# Designing an antibody Fv against archaeal ribosomal protein eS24

The target, small ribosomal subunit protein eS24 from an unclassified archaeon: MKSKIVDKNDNPLMKREEVRIEIEHFGEKTPDRKIILAESAKLLNKDEKLISVNKIRTFYGESKCMIRVHVYKNSKDLENNEPKYLIKRNTFEEKKEEAKPEEKKEEKQAAAKPEEVKSE

The starting antibody Fv: VH: QVHLVQSGAEVKEPGSSVTVSCKASGGFFSRSGFSWVRQAPGQGLEWMGGIIIILGTTTSAQRFQGRVTFTADESTTTVYMDLSSLRSDDTAVYYCARIGDDYSGGDVYYEYFPFDSWGQGTLVTVSS VL: EIVMTQSPATLSLSSGERATLSCRASRSIEYDLAWYQQKPGQAPRLLIYDATLRETGFSARFAGSGSGTEFTLTISSLQSEDSAIYYCQQDLSPTSLTFGQGTKVEIK

Predicted complex (target, then binder):
Amino acid sequence: MKSKIVDKNDNPLMKREEVRIEIEHFGEKTPDRKIILAESAKLLNKDEKLISVNKIRTFYGESKCMIRVHVYKNSKDLENNEPKYLIKRNTFEEKKEEAKPEEKKEEKQAAAKPEEVKSE
Amino acid sequence: QVHLVQSGAEVKEPGSSVTVSCKASGGFFSRSGFSWVRQAPGQGLEWMGGIIIILGTTTSAQRFQGRVTFTADESTTTVYMDLSSLRSDDTAVYYCARIGDDYSGGDVYYEYFPFDSWGQGTLVTVSS
Amino acid sequence: EIVMTQSPATLSLSSGERATLSCRASRSIEYDLAWYQQKPGQAPRLLIYDATLRETGFSARFAGSGSGTEFTLTISSLQSEDSAIYYCQQDLSPTSLTFGQGTKVEIK
């Protein structure tokens, strides 16, 4: 999997940087949102907690994705300025390794798709 | 490349219904969303609504007031638009268009992306 | 509903001139804007997505710019095959997509 930055724009009103990233995944399946967030964080040398994956566009017949991400200086700005549904969408179902007991690792919550309350 | 082929032109009487089909080839049909856009003669583009295949959900623009229905047949990779209670101002070219997908971890989150593939259009004429 | 307003309605220029087409949204749509090219008798064709990203198959003469409420499509050296109607479209909400009314570009 290869990735590159297509452009960056500063948005001082929203206290964020807006970055568009191209990911090439030849010989691999289309990466899910979790993998895209991790790759974006690696490419930008930023903590995943400071990145919101805004949009993902796939190109059929091409092993390529175009990603729009928002990068914040701190988590508070991200929580204040990102829509709640995107915050949920960029939060992935897995056991919390720091505090949670392990008894829930096989009981899927809504499968890291937190917006099931009202889909449409 | 996704390729969309629509059914042929139709002439209809007021009050009747029309079904326009759109056969997709290429791509993952079950993971795709499709929108319908119409264009009256000499007029601009008007979004009608669409369907997200894997979710089985549809959305209609409010102006069609429950007159439009979107369906899909996965076995033939075909989507359909049914428009009822036709009036003369429904005379237009009807386009199907594919929207992209937002794939995430086996759960698919769809946002309507720009329409990157369009059918050739189907002229529906409603005689007055 | 987000209203998309395009100007001018018609842009009549000589070959080789720079065309500038405007699109305004009634509220901020961030970068959720596409441009389409439609030639007579043809389906629309995606030209620009995400406000500024050019679709494969279009010349670098086409450039999109803007964000928020003000957007521009520029054709740096107009050629005869660029004669078409250009539509902008917001895709901010999956339940309320709207198009601008179009700008017709013609060669004198």

Binder residues are marked HC (heavy chain) or LC (light chain), and unmarked residues belong to the target. Numbering runs sequentially along each chain. Every structure and outcome here is a computed prediction, with no binding measurement behind it.

The site is rich in positive charge. Its strands present R16, R20, K55, R57 and R68, alongside E18, I56, F59 and M66. Helices contribute R33 and R89, and loops supply T30, P31, D32 and Y60.

In the starting model, LC D32 forms salt bridges with K55 and R68, LC D50 with R20 and R68, and LC D91 with K55. LC E55 and HC D116 share R57. In CDR-H3, HC D102 and HC E111 pair with R89, while CDR-H1 meets Y60.

Each trial is made from, and compared with, the baseline, meaning the best design so far.

## Trial 1

HC F113→L + LC Y31→R + LC S93→N is predicted to be neutral. In CDR-L1, tyrosine rests against E18, whereas arginine forms a salt bridge with it and touches N9, but also approaches the positive R20. The HC leucine keeps K55 and trades I56 for R57, and LC position 93 has no lasting contact either way. The binder shifts and LC E30 loses its bridge to R16, so gains and losses may cancel. The starting design remains the baseline.

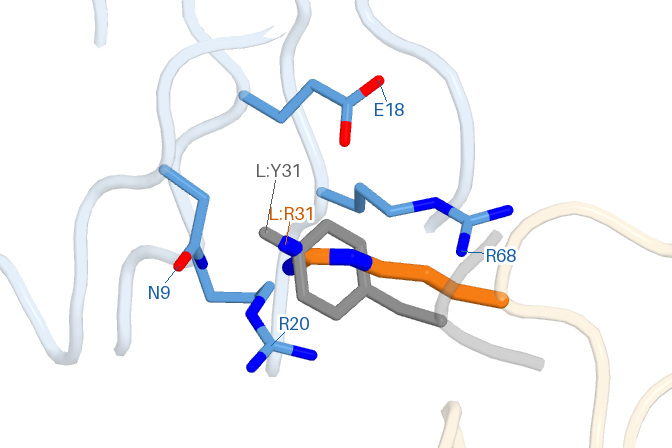
LC Y31→R near N9, E18, R20 and R68, with the old side chain gray, the new one orange and target residues blue. Here and below, any dashes link polar atoms that lie close in one sampled model; only those that persist from model to model count as bonds in the text.

## Trial 2

HC Y103→S + LC Y31→R + LC P94→R is predicted to improve binding. LC R31 makes the same contacts as in trial 1, while LC position 94 stays without a steady partner. In CDR-H3, a tyrosine lying against D32 becomes a serine that grazes T30 and T58, and neighbouring HC S104 moves its packing from R33 to D32. Less bulk may let the loop settle, although no substitution is isolated. All three enter the baseline.

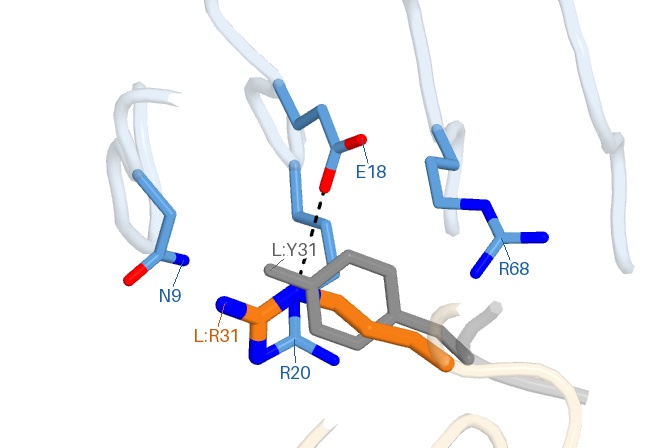
LC Y31→R with target N9, E18, R20 and R68.

## Trial 3

HC G105→F + LC E55→Q + LC R94→F is predicted to be strongly deleterious. The variant cannot be placed reliably, so only the old contacts offer clues. HC G105 brushes D32 and R33, where a phenyl ring may not fit, and glutamine removes the charge that pairs LC E55 with R57. LC R94 has no regular contact to lose. None of these is kept.

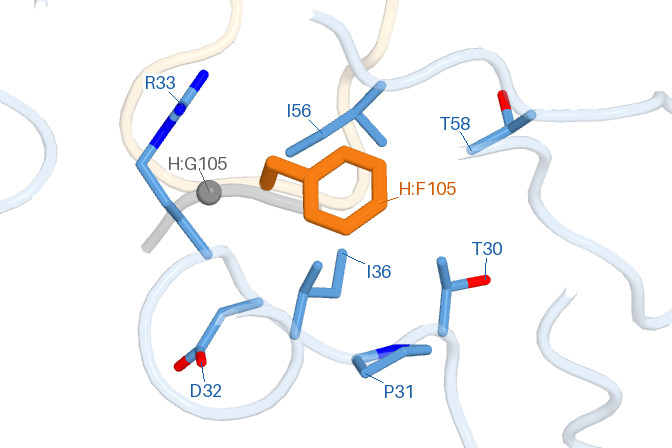
HC G105→F among target T30, P31, D32, R33 and I56.

## Trial 4

HC S104→D + LC L53→F + LC R94→P is predicted to impair binding severely, and no dependable complex emerges. In the baseline, HC S104 lies against D32 and I56 and shares a backbone hydrogen bond with R33. An aspartate there might be repelled by D32. Phenylalanine could also crowd the space LC L53 fills against R20 and M66, while proline restores the starting residue at LC position 94. Their effects cannot be separated.

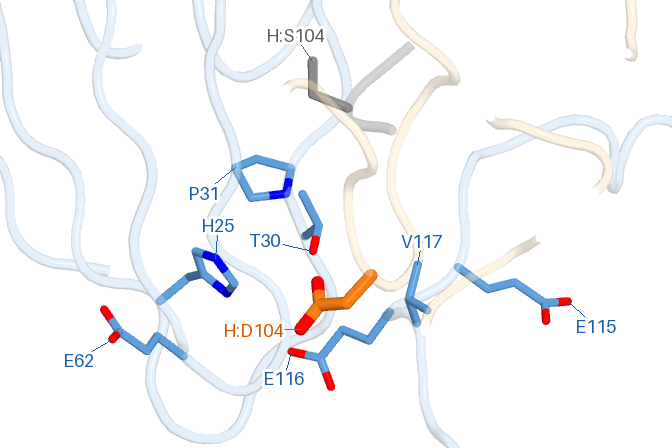
HC S104→D, overlaid on the baseline pose, near target H25, T30, P31 and E62.

## Trial 5

On its own, HC D116→Q is predicted to be deleterious. The aspartate's salt bridge to R57 gives way to glutamine packing against F59. As the binder moves, LC D50 picks up R57 and LC R31 pairs with D7, but HC E111 loses a bridge to R33. The new contacts apparently do not compensate, suggesting that a negative charge suits this position better than a neutral amide.

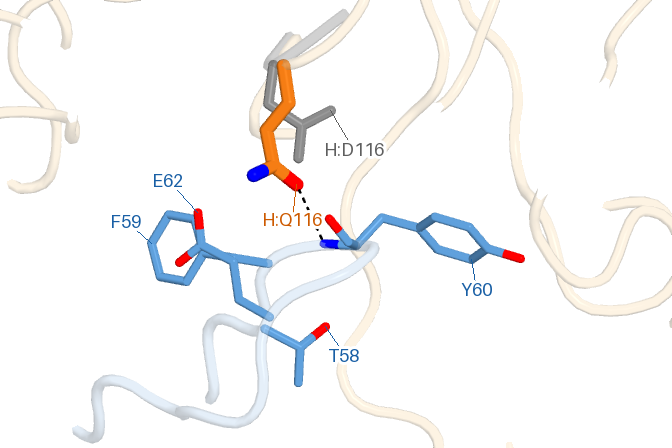
HC D116→Q near target T58, F59 and Y60, with the old binder overlaid on the new pose.

## Trial 6

For HC Y109→R + HC E111→I + LC Y49→N, the predicted effect is strongly deleterious, leaving the binding arrangement unresolved. HC Y109 normally leans on R89, and HC E111 bridges to R33 and R89. Adding a positive charge and deleting a negative one plausibly turns attraction into repulsion here. Asparagine also removes the framework ring that LC Y49 lays against R57, so the blame may be shared.

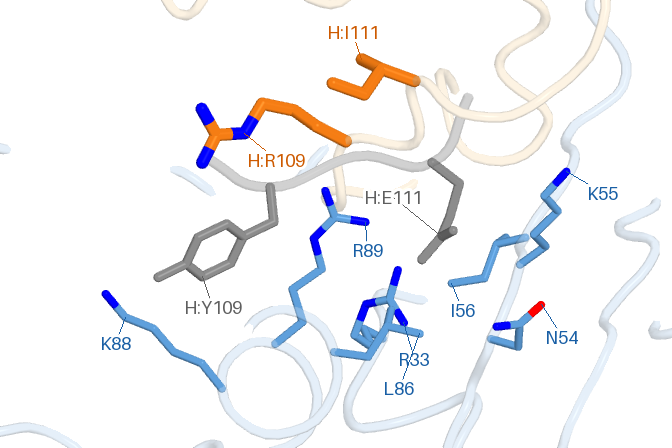
HC Y109→R + HC E111→I, overlaid on the baseline pose, near target R33, K55 and R89.

## Trial 7

HC S104→G + HC D107→P + HC Y110→L is predicted to be beneficial. HC D107 makes only glancing contact with R89 and A112, whereas proline nestles against the target loop at T30, P31 and D32. Glycine gives up the contacts of HC S104, and HC position 110 has no steady partner before or after. A flexible glycine and a rigid proline may together reshape CDR-H3 to fit that loop, but the credit belongs to the set. All three are carried forward.

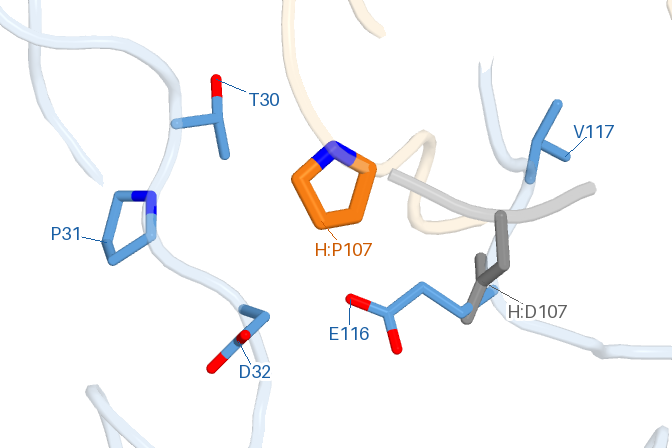
HC D107→P beside target T30, P31 and D32, with the old binder overlaid on the new pose.

## Trial 8

HC L55→K + LC Y49→Q + LC T52→I is predicted to impair binding greatly. LC Y49 covers R57 and F59, but glutamine hardly reaches R57. Isoleucine still touches R20, yet lacks the hydroxyl of LC T52 and loses its hydrogen bond. HC position 55 makes no lasting contact in either form. The shifted binder also loses the bridge from HC D116 to R57, so poorer support for both arginines is a likely explanation.

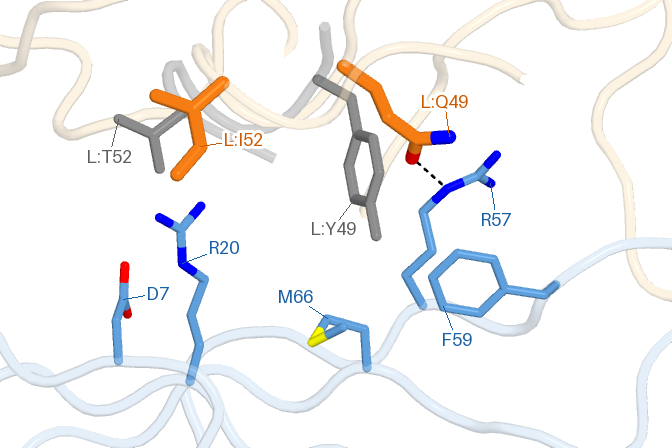
LC Y49→Q + LC T52→I with target R20, R57, F59 and M66.

## Trial 9

LC R31→K is predicted to be neutral. Lysine rests against R20 and gives up the arginine's contact with N9 and salt bridge to E18, while HC F113 gains packing against I56. The E18 bridge therefore seems dispensable, perhaps because repulsion from nearby R20 offsets it. The baseline keeps arginine.

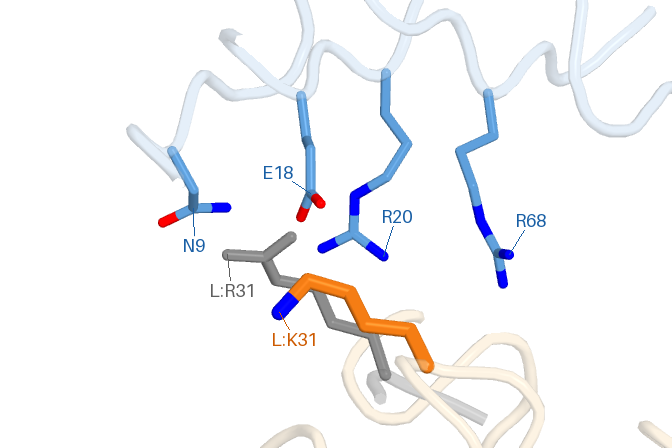
LC R31→K with target N9, E18, R20 and R68.

## Trial 10

HC P107→R + LC R31→Y + LC T52→D is predicted to be highly deleterious, with no trustworthy placement on the target. The set removes the proline's fit against T30, P31 and D32, the bridge from LC R31 to E18, and the threonine that hydrogen-bonds to R20. Aspartate beside R20 looks attractive by charge alone, but any benefit it offers does not rescue this combination.

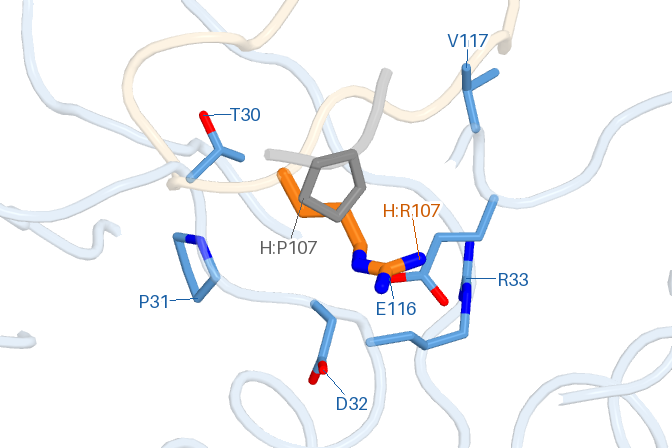
HC P107→R, overlaid on the baseline pose, near target T30, P31, D32 and R33.

## Trial 11

The prediction for HC G26→W + HC P114→A + LC L53→Q is neutral. In the baseline, HC G26 skims Y60, HC P114 meets R57, and LC L53 sits against R20 and M66. None of the replacements holds a steady contact, and the binder adopts a different pose. The result thus says little about what these positions tolerate in the original arrangement, and the baseline is unchanged.

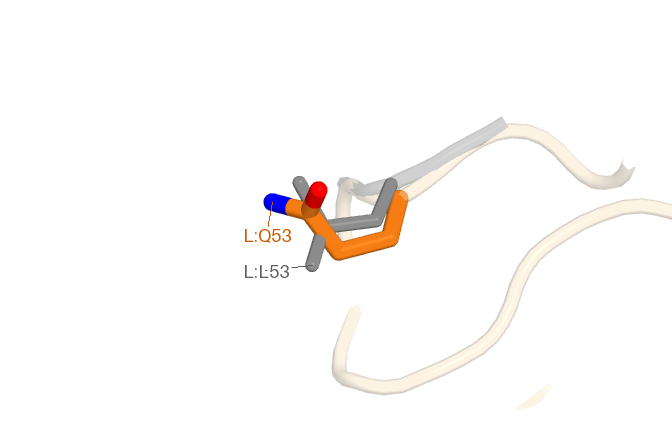
LC L53→Q, with the old binder overlaid on the new pose and no target residue near enough to draw.

## Trial 12

LC S93→T is predicted to leave binding about the same. Neither small hydroxyl side chain engages the target consistently from this CDR-L3 position. Elsewhere, HC F28 gains contact with Y60 and HC D101 loses a hydrogen bond to T58, possibly an even exchange. Serine stays.

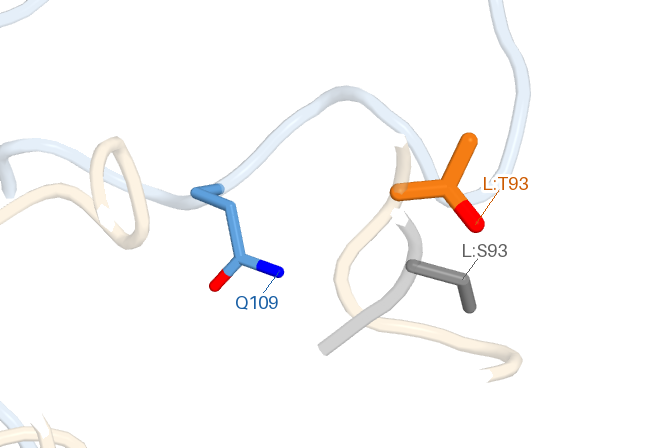
LC S93→T with target Q109.

## Trial 13

LC L92→Y is predicted to improve binding. Neither leucine nor tyrosine has a persistent target contact, and the accompanying shift costs the hydrogen bond between HC D101 and T58. The contacts do not explain the gain, though an indirect effect on CDR-L3 shape is possible. The tyrosine joins the baseline.

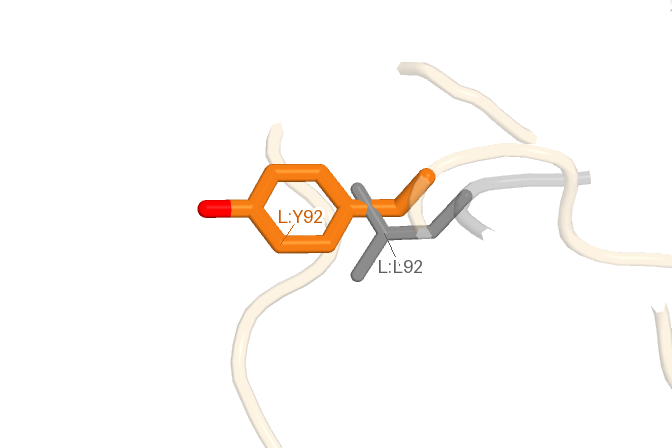
LC L92→Y, with no target residue near enough to draw.

## Trial 14

HC D102→G + HC D116→P + LC D32→K is predicted to impair binding sharply, and the complex can no longer be modelled with confidence. Each lost aspartate forms salt bridges in the baseline: HC D102 to R89, HC D116 to R57, and LC D32 to K55 and R68. The lysine reverses a charge facing two basic residues, which probably adds repulsion. Glycine and proline could also disturb the CDR-H3 backbone.

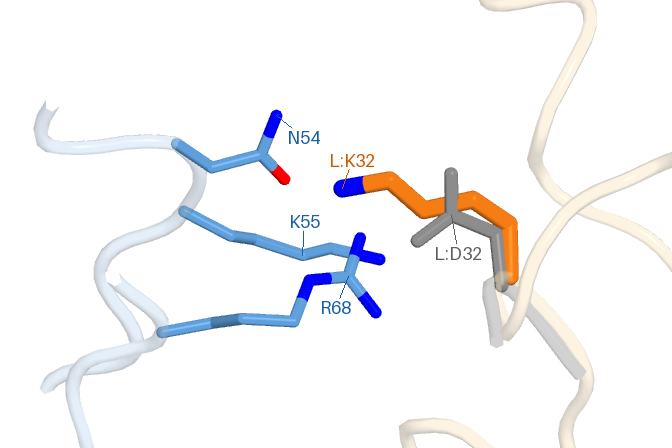
LC D32→K, overlaid on the baseline pose, near target N54, K55 and R68.

## Trial 15

HC I54→A + HC S103→A + HC G106→S is predicted to be deleterious. HC position 54 has no steady partner in either form. Alanine at HC position 103, like serine, only grazes the region around D32 and I56, and HC S106 loses the glycine's faint touch on D32. These small changes explain little, although HC F113 also slips off K55, which may contribute.

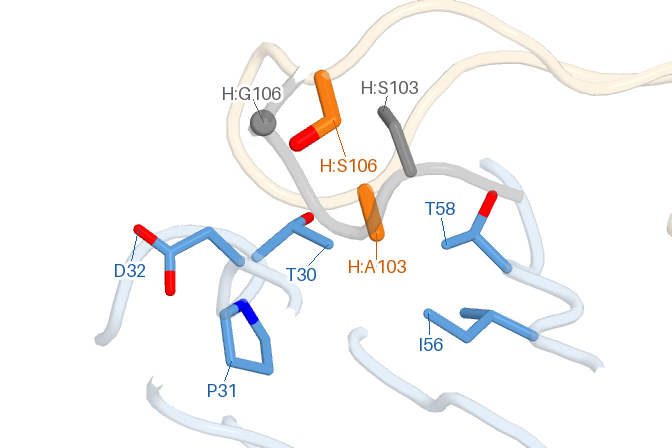
HC S103→A + HC G106→S near target T30, P31, D32, I56 and T58, with the old binder overlaid on the new pose.

## Trial 16

The single substitution LC D50→Q is predicted to be strongly deleterious, and no reliable bound structure results. In CDR-L2, this aspartate bridges R20 and R68, also packing against R68 and making a backbone hydrogen bond to R20. Glutamine is longer and uncharged. Because nothing else changes, this is good evidence that the model favors a short acidic side chain between these arginines.

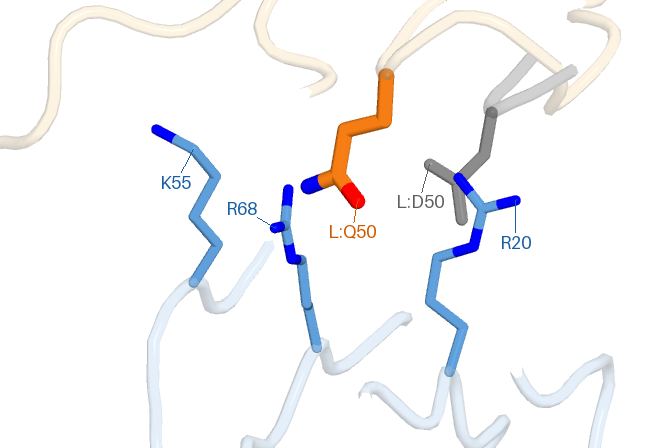
LC D50→Q with target R20, K55 and R68.

## Trial 17

HC V108→E is predicted to impair binding. Valine has no regular target contact, and glutamate merely brushes A112 and V117 in the target's tail. HC D101 regains its hydrogen bond to T58, but HC F113 loses K55. The new acid finds no salt-bridge partner, which suggests that extra negative charge is not enough, even against a basic site. Valine is retained.

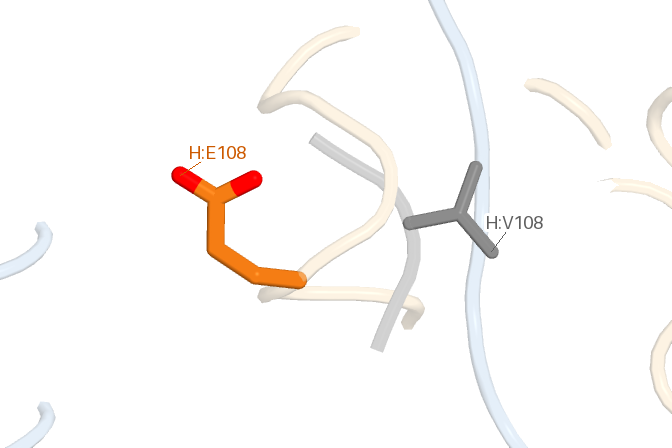
HC V108→E, with the old binder overlaid on the new pose and no target residue near enough to draw.

## The final design and what the target favors

The best design overall: VH: QVHLVQSGAEVKEPGSSVTVSCKASGGFFSRSGFSWVRQAPGQGLEWMGGIIIILGTTTSAQRFQGRVTFTADESTTTVYMDLSSLRSDDTAVYYCARIGDDSGGGPVYLEYFPFDSWGQGTLVTVSS VL: EIVMTQSPATLSLSSGERATLSCRASRSIERDLAWYQQKPGQAPRLLIYDATLRETGFSARFAGSGSGTEFTLTISSLQSEDSAIYYCQQDYSRTSLTFGQGTKVEIK

It combines HC Y103→S + LC Y31→R + LC P94→R from trial 2, HC S104→G + HC D107→P + HC Y110→L from trial 7, and LC L92→Y from trial 13. It is predicted to be far better than the start, with moderate confidence in the modelled interface.

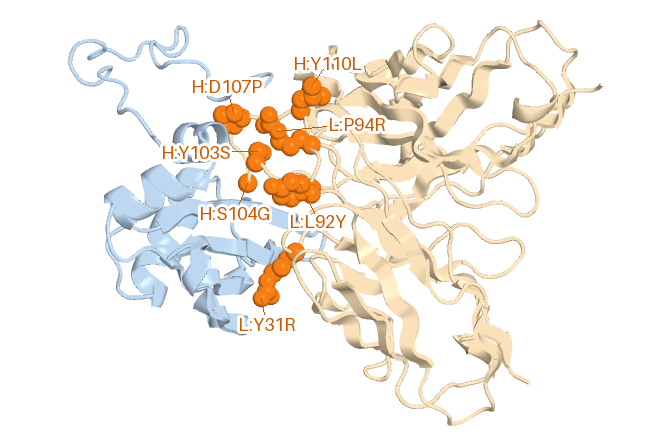
The whole final complex, with the target pale blue, the binder pale orange and side chains that differ from the start as orange spheres.

Above all, the predictions favor carboxylates placed against particular basic residues. LC D50, facing R20 and R68, and HC D116, facing R57, have support from single substitutions. The case for LC D32 at K55 and R68, LC E55 at R57, and HC D102 and HC E111 at R89 rests on contacts and combined substitutions. LC D91 pairs with K55 but is untested.

Around these charges, the models favor aromatic LC Y49 against R57, F59 and M66, the hydroxyl of LC T52 at R20, and HC Y109 against R89. LC L53 and HC F113 add hydrophobic packing, though each is replaced in a neutral combination, and HC V2 and HC G27 hold Y60. In CDR-H3, the favored combinations have small residues at HC positions 103 and 104 and proline at HC position 107. LC Y92 is preferred for reasons the contacts do not reveal.

The predictions argue against neutralizing or reversing the paired acids, stripping the contacts around R20 and R57, or adding an acid with no partner. Bulky or charged replacements at HC positions 104, 105 and 107 also deserve caution, although they are tried only alongside other substitutions.